The target was aspartyl/glutamyl-tRNA(Asn/Gln) amidotransferase subunit B, from ecological metagenomes.

Target sequence: MWSTGKDAEAIVKEKGMVQISDASEITGIIDKVIADNPQSVADFKAGKEKAIGFLVGQIMKQTKGRANPEMVNKLLRERL

Starting antibody Fv, numbered sequentially along each chain: VH: EVQLVQSGAEVKKPGASVKVSCKASGYIFTWYILYWVRQAPGQGLEWIGEILTGDGDTNFNEKFKSRATLTVDTSTSTAYLELSSLRSEDTAVYYCARMHQRDYWGQGTLVTVSS VL: DIQMTQSPSSLSASVGDRVTITCKASQNIFLKLAWFQQKPGKAPKGLIRSASKLQSGVPSRFSGSGSGTDFTLTISSLQPEDFATYYCQQSESDTRTFGQGTKVEIK

Backbone model:
């Protein structure tokens, strides 16, 4: 469970795993997807909720299905 | 709960096509990759391909690339596998699956190809 | 394509035995290996992903190890319900491949 008040890096460190490269990779991919899809971002900010699904899908594509889509959705909403 | 419910068994003649459906429920359909896997009687598992349901992008086992089509209907949360130019060796149980952090499999669809 | 070769193709064992199944990849797949269990007439069930991560609800007698090209599934104390066929699968490449399967039969 993603804990409110803790970020993904802190949760990974708390569990004794160093997956900072995975968290940094996901964050980088999220930023790139946001930059590459300005129409979808504009649509989402205009209240078209389906646009976030497209953005989540692009991140899942670039991570070859390895990213956690619930975490991706949360991170996207925080950045948008 | 996550469920993948597939269409019923099919009997086909060589040279025909078959379209198997996989209706998803219990999760956000467009966020996941769906996989298609088959198993001929007495044989192992064979990956056919996968589809990113949010944008329709696909990857295929080279063996099937010329004969297999994967599509989705996001309004009904349903994925489809169509396999054309059927041969007797295509007789198999066909599965859809969501194989991410936890896997979920459809119940399987038997496709029998016989004269 | 990355070929996955399992050994043995089949084995017979008694309840309580330690069972080891191996899977070799034709090239480096890092830790991107999963193990599946399939009982007759049923869909496969995921056991392990990322070489060693046990999926939720899978008994702790199952464990996975290995990296690179050589991987192992271990059942520490075989139970009657473990009577099944086991498959490895790589997810390193855009095309995924399964091993040919290992059938575990109880003596």
């Amino acid at each position: 469970m993603w804990s409110t008040g803790k970020d993904a890096e802190a949760i990974v460190k708390e569990k004794g795993m160093v997956q900072i490269s995975d968290a940094s990779e996901i964050t980088g991919i999220i930023d790139k997807v946001i930059a590459d899809n300005p129409q979808s971002v504009a649509d989402f900010k205009a209240g078209k909720e389906k646009a976030i699904g497209f953005l989540v899908g692009q991140i899942m594509k670039q991570t070859k299905g390895r990213a956690n889509p619930e975490m991706v959705n949360k991170l996207l909403r925080e950045r948008l | 709960e996550v469920q993948l419910v597939q269409s019923g068994a099919e009997v086909k003649k060589p040279g025909a096509s078959v379209k198997v459906s996989c209706k998803a429920s219990g999760y956000i359909f467009t966020w996941y990759i769906l996989y298609w896997v088959r198993q001929a009687p007495g044989q192992g598992l064979e990956w056919i391909g996968e589809i990113l349901t949010g944008d329709g992008d696909t990857n295929f086992n080279e063996k099937f690339k010329s004969r297999a089509t994967l599509t989705v209907d996001t309004s009904t949360s349903t994925a489809y596998l169509e396999l054309s130019s059927l041969r007797s060796e295509d007789t198999a149980v066909y599965y859809c699956a969501r194989m991410h952090q936890r896997d979920y499999w459809g119940q399987g669809t038997l496709v029998t190809v016989s004269s | 394509d990355i070929q996955m070769t399992q050994s043995p193709s089949s084995l017979s064992a008694s309840v309580g035995d330690r069972v080891t199944i191996t899977c070799k990849a034709s090239q480096n797949i890092f830790l991107k290996l999963a193990w599946f269990q399939q009982k007759p007439g049923k869909a496969p069930k995921g056991l392990i992903r990322s070489a060693s991560k046990l999926q939720s609800g899978v008994p702790s007698r199952f464990s996975g190890s290995g990296s690179g090209t050589d991987f192992t599934l271990t059942i520490s104390s075989l139970q009657p319900e473990d009577f099944a066929t086991y498959y490895c699968q790589q997810s390193e490449s855009d095309t995924r491949t399964f091993g040919q399967g290992t059938k575990v039969e109880i003596k």

All structures and changes in binding described here were computed, and none was measured.

The first mutant carried H:Met99Tyr in CDR-H3 (H: and L: mark the heavy and light chains; target residues have no prefix). The methionine had no stable contact with the target. Predicted binding was essentially unchanged, and the starting design was retained. The antibody shifted on the target, but the tyrosine found no lasting partner either.

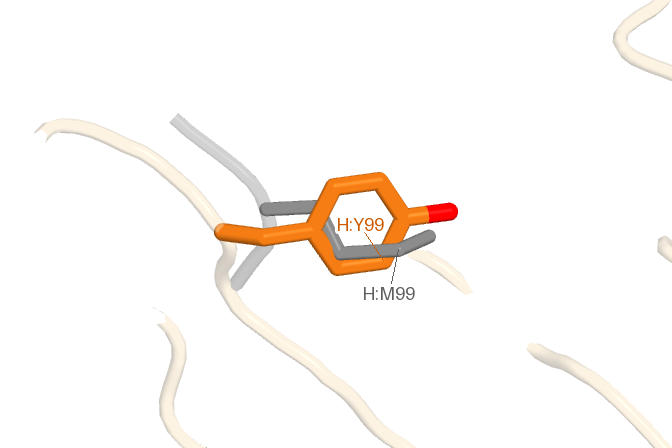
H:Met99Tyr, with the old side chain gray and the new one orange; target residues, otherwise blue, are too distant to be drawn. Only one of the repeated predictions is pictured each time, with dashes for its possible hydrogen bonds; the text counts only contacts that most of the models share.

H:Thr30Tyr and H:Ile33Asn in CDR-H1 were combined with L:Lys32Met in CDR-L1. The threonine had no regular partner, the isoleucine grazed Met60, Lys64 and Gly65, and the lysine lay near Arg66. This mutant ranked lower and was dropped. It could not be placed reliably on the target, and no single mutation could be blamed.

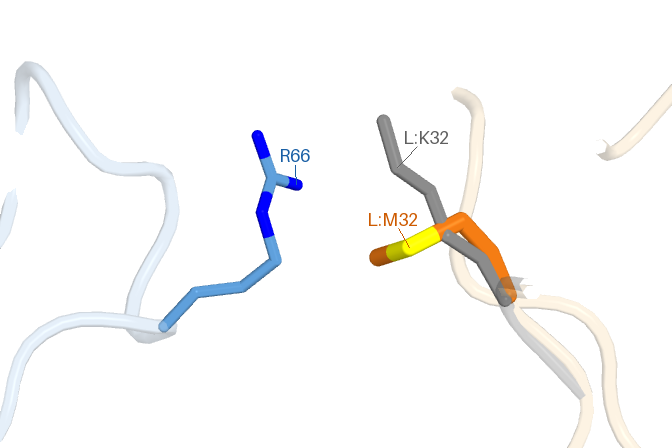
L:Lys32Met beside Arg66, overlaid on the earlier pose.

H:Trp31Tyr changed a CDR-H1 residue that rested against Val56, Pro69 and Asn73. It was predicted to impair binding and was not kept. No dependable binding mode emerged, perhaps because the broad indole ring had helped to seat the antibody on this helical surface.

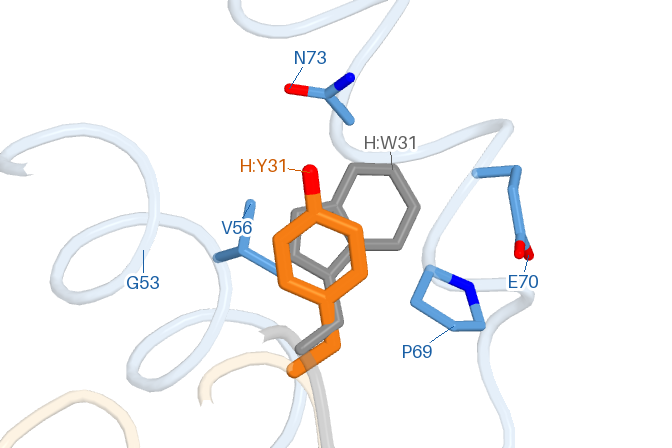
H:Trp31Tyr with Val56, Pro69 and Asn73.

L:Lys32Tyr replaced the lysine whose positive charge sat close to that of Arg66. The mutant ranked higher and became the best design so far. The antibody repositioned, with the tyrosine lying against Val18 and Arg66 and hydrogen-bonding to the arginine. Exchanging charge repulsion for a neutral ring that could support the arginine probably explained the gain.

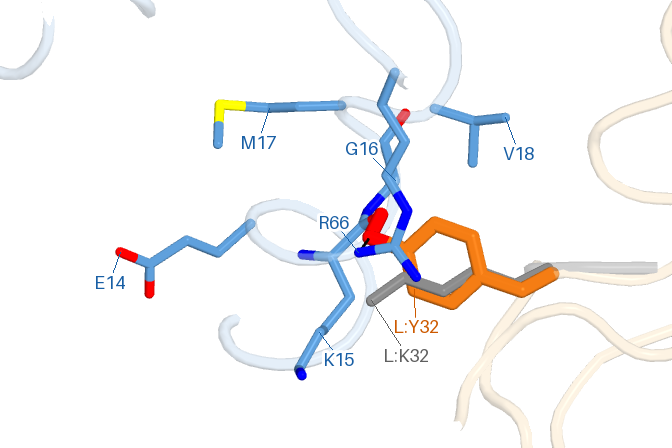
L:Lys32Tyr near Val18 and Arg66, with the earlier antibody overlaid on the new pose.

In CDR-H2, H:Leu52Phe altered a side chain that touched Gly57 and Lys61. It was predicted to improve binding and was carried forward. The phenylalanine packed against Lys61. Elsewhere, H:His100 gained a hydrogen bond to the Ala67 backbone while losing its packing against Gly65, and the H:Phe52 model also had the L:Glu92 backbone bonded to Arg66. Part of the benefit may thus have come from adjustments across the interface.

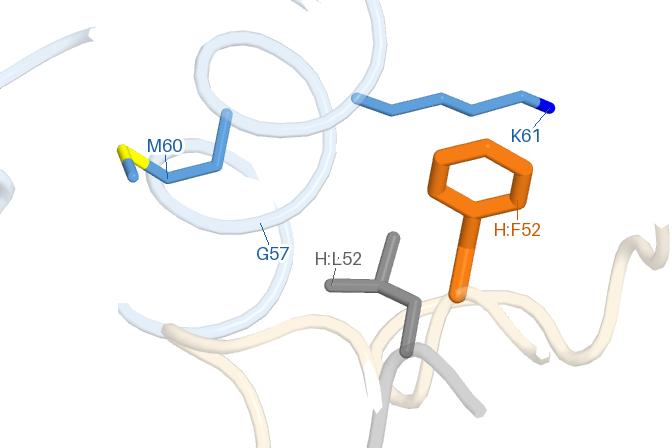
H:Leu52Phe with Gly57, Met60 and Lys61.

The next mutant joined H:Gln101Asn in CDR-H3, L:Leu31Trp in CDR-L1 and L:Ser50Thr in CDR-L2. The glutamine touched and hydrogen-bonded to Gln19, the leucine met Gly16, and the serine met Val18. The ranking hardly moved, so none was adopted. The new light-chain residues kept the same partners, while the asparagine lost Gln19, presumably for lack of reach.

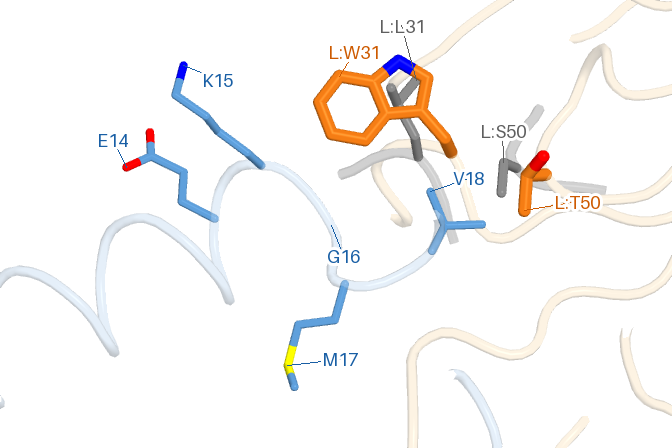
L:Leu31Trp and L:Ser50Thr beside the target segment from Glu14 to Val18.

H:Gln101Glu put a negative charge on the same partner of Gln19. Predicted binding stayed about level, and glutamine was retained. The glutamate made no persistent contact, which again suggested that the bond to Gln19 contributed little.

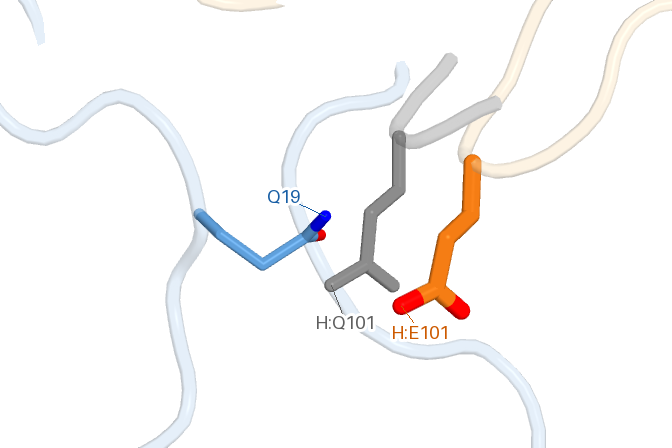
H:Gln101Glu with Gln19.

H:Ile33Leu came together with H:Asp57Asn in CDR-H2 and L:Asp94Thr in CDR-L3. The isoleucine brushed Lys64 and Gly65, while H:Asp57 formed a salt bridge with Lys61 and L:Asp94 with Lys64. This combination was predicted to impair binding severely and was discarded. Its placement on the target was uncertain. Removing the charges that paired with the lysines was a plausible cause, though no mutation was tested separately.

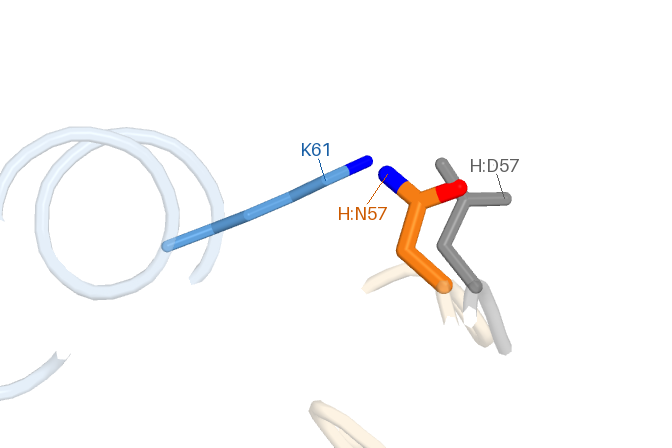
H:Asp57Asn beside Lys61, overlaid on the earlier pose.

Another mutant carried H:Tyr32Phe in CDR-H1, H:Asp55Tyr in CDR-H2 and L:Asp94Glu. Beforehand, H:Tyr32 leaned on Pro69, H:Asp55 hydrogen-bonded to Gln58 and paired with Lys61, and L:Asp94 paired with Lys64. It ranked far lower and was set aside. The phenylalanine still met Pro69 and the new tyrosine lay against Phe54, Gln58 and Lys61, but the glutamate held no stable contact. The lost salt bridges may have outweighed the added packing; even preserving the charge at L:94 did not preserve its pairing here.

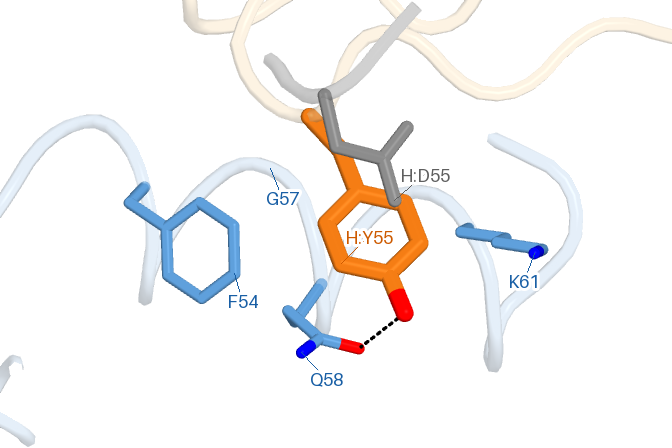
H:Asp55Tyr with Phe54, Gln58 and Lys61.

H:Trp31Tyr was tried again on the best design so far, where the tryptophan touched Val56, Pro69, Glu70 and Asn73. Once more it ranked lower, and tryptophan stayed. The tyrosine lost Glu70 but kept the other partners and hydrogen-bonded to Asn73, while the L:Glu92 backbone bond moved from Arg66 to Lys64. A new hydrogen bond apparently could not compensate for a smaller ring.

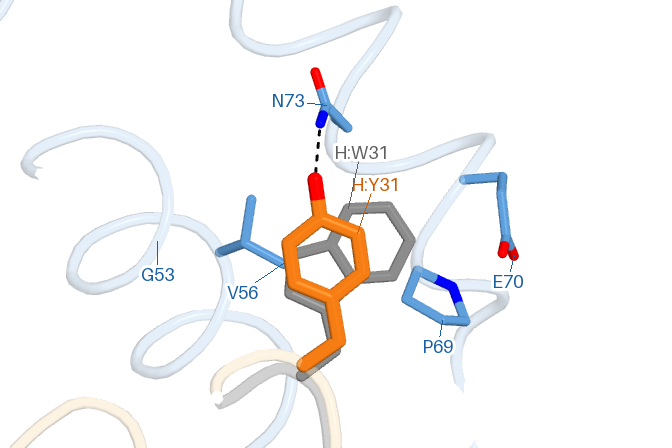
H:Trp31Tyr with Val56, Pro69, Glu70 and Asn73.

H:His100Asn changed the CDR-H3 residue that hydrogen-bonded to the backbone of Gly65 and Ala67. Binding was predicted to improve, making this the best design so far. Asparagine kept those bonds, and neighbouring H:Gln101 came to rest against Asn68. The compact amide may have fitted this target loop more easily than the histidine ring.

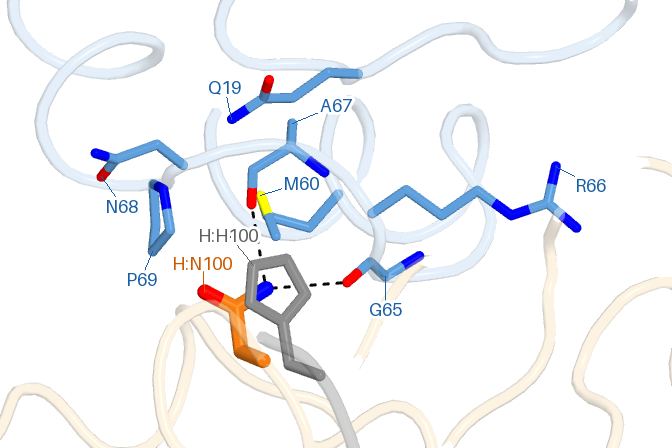
H:His100Asn beside Gly65, Arg66, Ala67 and Asn68.

H:Ile33His, H:Gly54Ile and L:Leu31Trp were then made together. H:Ile33 lay against Gly65, H:Gly54 in CDR-H2 only skimmed Phe54, and L:Leu31 by now had no regular partner. The mutant ranked about the same and was not taken further. The histidine met Lys64, the new isoleucine covered Phe54, Gly57 and Lys61, and the tryptophan stayed unengaged. H:Asp55 gained packing against Lys61 but lost its bond to Gln58, and H:Gln101 bonded to the Arg66 backbone. Gains and losses may have cancelled.

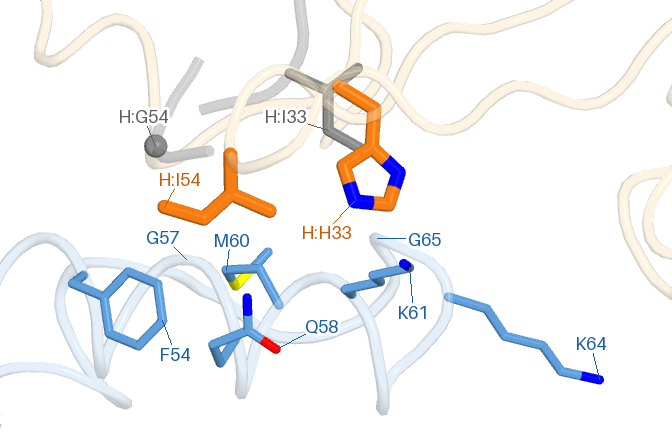
H:Ile33His and H:Gly54Ile with Phe54, Gly57, Lys61, Lys64 and Gly65.

In CDR-L3, L:Ser91Asp replaced a residue that hydrogen-bonded to Arg66 through its own backbone. The mutation was predicted to impair binding, so the design stayed as it was. That bond survived, H:Phe52 reached Gly57, and H:Gln101 bonded to the Arg66 backbone. These contacts did not explain the decline.

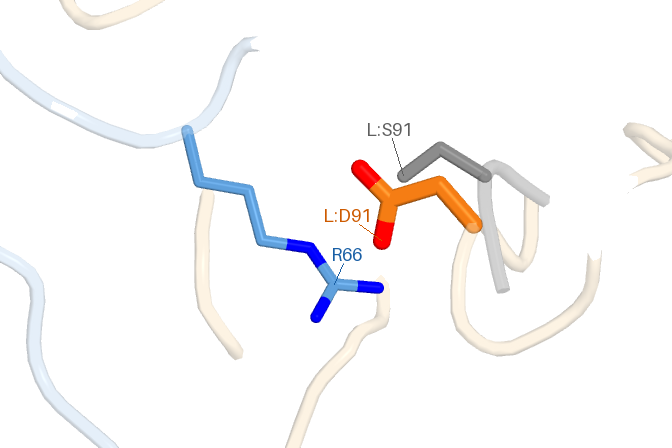
L:Ser91Asp with Arg66.

L:Leu31Ser exchanged the unengaged CDR-L1 leucine for a small polar residue. No appreciable change in binding was predicted, and leucine remained. Serine also lacked a lasting contact, consistent with a tolerant position at the edge of the interface.

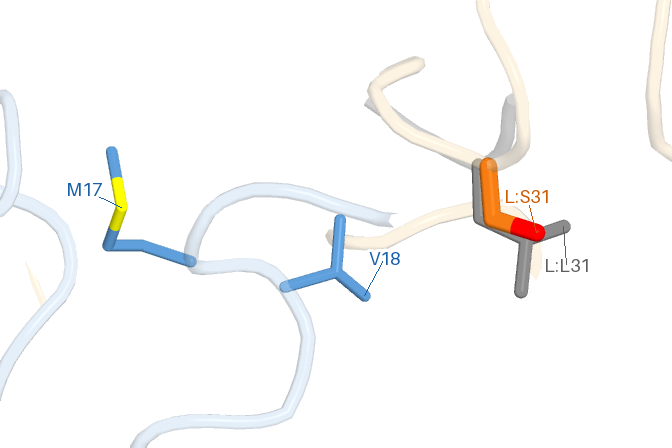
L:Leu31Ser near Met17 and Val18.

L:Tyr32Glu substituted an acid for the ring lying against Arg66. The mutant ranked lower and was dropped. The glutamate formed a salt bridge with Arg66, touched both it and Val18, and hydrogen-bonded to the Val18 backbone, but L:Glu92 lost its backbone bond to Arg66. That loss, along with the cost of stripping water from a charged group, may have outweighed the attraction.

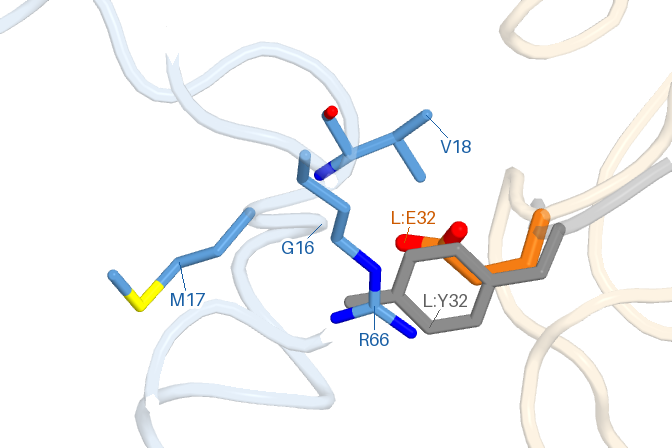
L:Tyr32Glu with Val18 and Arg66.

L:Ser91Tyr returned to the serine whose backbone bonded to Arg66. It ranked roughly level with the best design so far and was not adopted. Packing against Arg66 replaced the hydrogen bond, apparently an even trade.

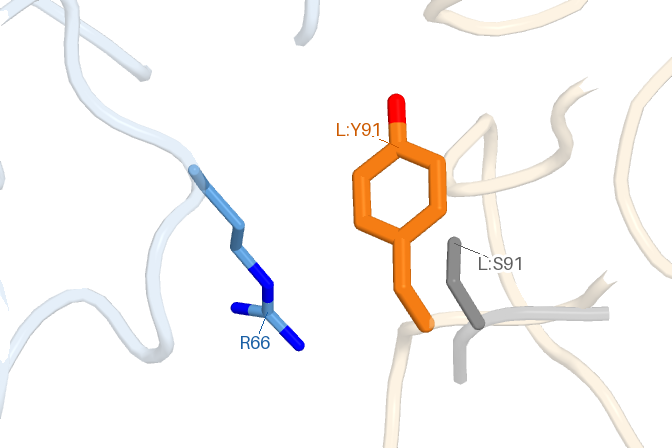
L:Ser91Tyr with Arg66.

H:Met99Tyr, L:Ser91Asp and L:Glu92Tyr were combined in one mutant. The methionine lightly touched Gly65, and both CDR-L3 residues bonded to Arg66 through their backbones. The set was predicted to improve binding and was kept. H:Tyr99 packed against Gly65 and Arg66, and the backbone bonds persisted. H:Trp31 left Glu70 to touch Gly53 and bond to its backbone, H:Phe52 reached Gly57, and H:Asp55 and H:Gln101 let go of Gln58 and Asn68 respectively.

In earlier designs, H:Met99Tyr alone had made little difference and L:Ser91Asp alone had ranked lower, while L:Glu92Tyr was never isolated, so the credit belonged to the combination. One possibility was that removing the acid at L:92 made an acid at L:91 easier to accommodate.

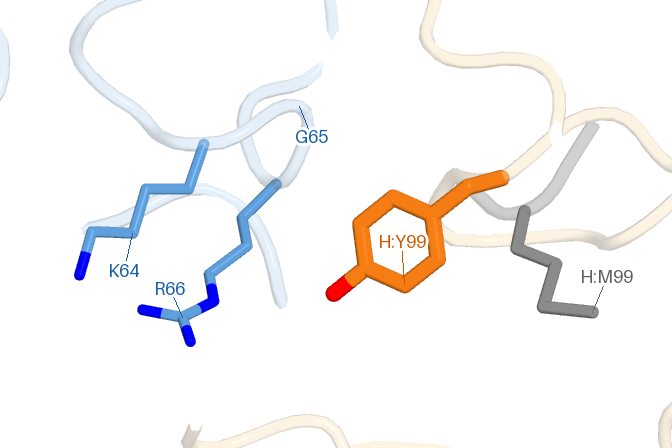
H:Met99Tyr near Lys64, Gly65 and Arg66, with the earlier antibody overlaid on the new pose.

That mutant was the best design overall, ranking far higher than the start and having a confidently predicted interface. It carried H:Leu52Phe, H:Met99Tyr, H:His100Asn, L:Lys32Tyr, L:Ser91Asp and L:Glu92Tyr.

Final sequence: VH: EVQLVQSGAEVKKPGASVKVSCKASGYIFTWYILYWVRQAPGQGLEWIGEIFTGDGDTNFNEKFKSRATLTVDTSTSTAYLELSSLRSEDTAVYYCARYNQRDYWGQGTLVTVSS VL: DIQMTQSPSSLSASVGDRVTITCKASQNIFLYLAWFQQKPGKAPKGLIRSASKLQSGVPSRFSGSGSGTDFTLTISSLQPEDFATYYCQQDYSDTRTFGQGTKVEIK

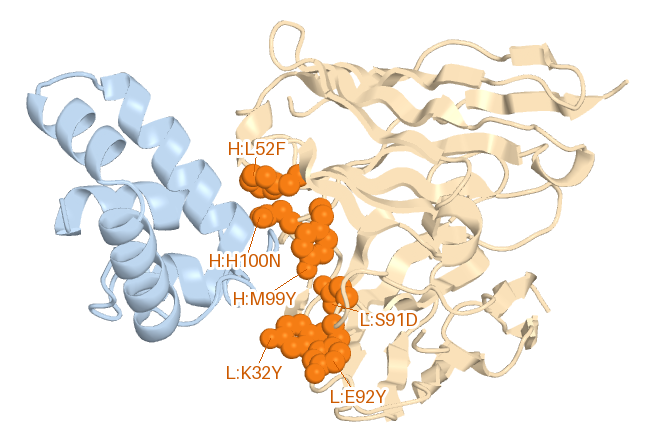
The final complex, with the target pale blue, the antibody pale orange and the side chains that differ from the start as orange spheres.

The predictions favored a binder that held the target's Lys64 to Ala67 loop and laid aromatic rings on the adjacent helices. At the loop, this meant a compact amide at H:100 for the Gly65 and Ala67 backbone, tyrosine at L:32 against Arg66, and backbone hydrogen bonds from L:91 and L:92 to that arginine. Tyrosine at H:99 was favored together with L:Asp91 and L:Tyr92. On the helices, tryptophan at H:31 covered Gly53, Val56 and Pro69, assisted by H:Tyr32, while phenylalanine at H:52 and aspartates at H:55 and H:57 surrounded Lys61.

The predictions disfavored shrinking H:Trp31 to tyrosine, placing either lysine or glutamate at L:32, and introducing L:Asp91 alone. The steepest declines came with combinations that replaced aspartates paired with Lys61 and Lys64, which argued for keeping them. L:31 and H:101 tolerated the substitutions tried but offered no predicted gain.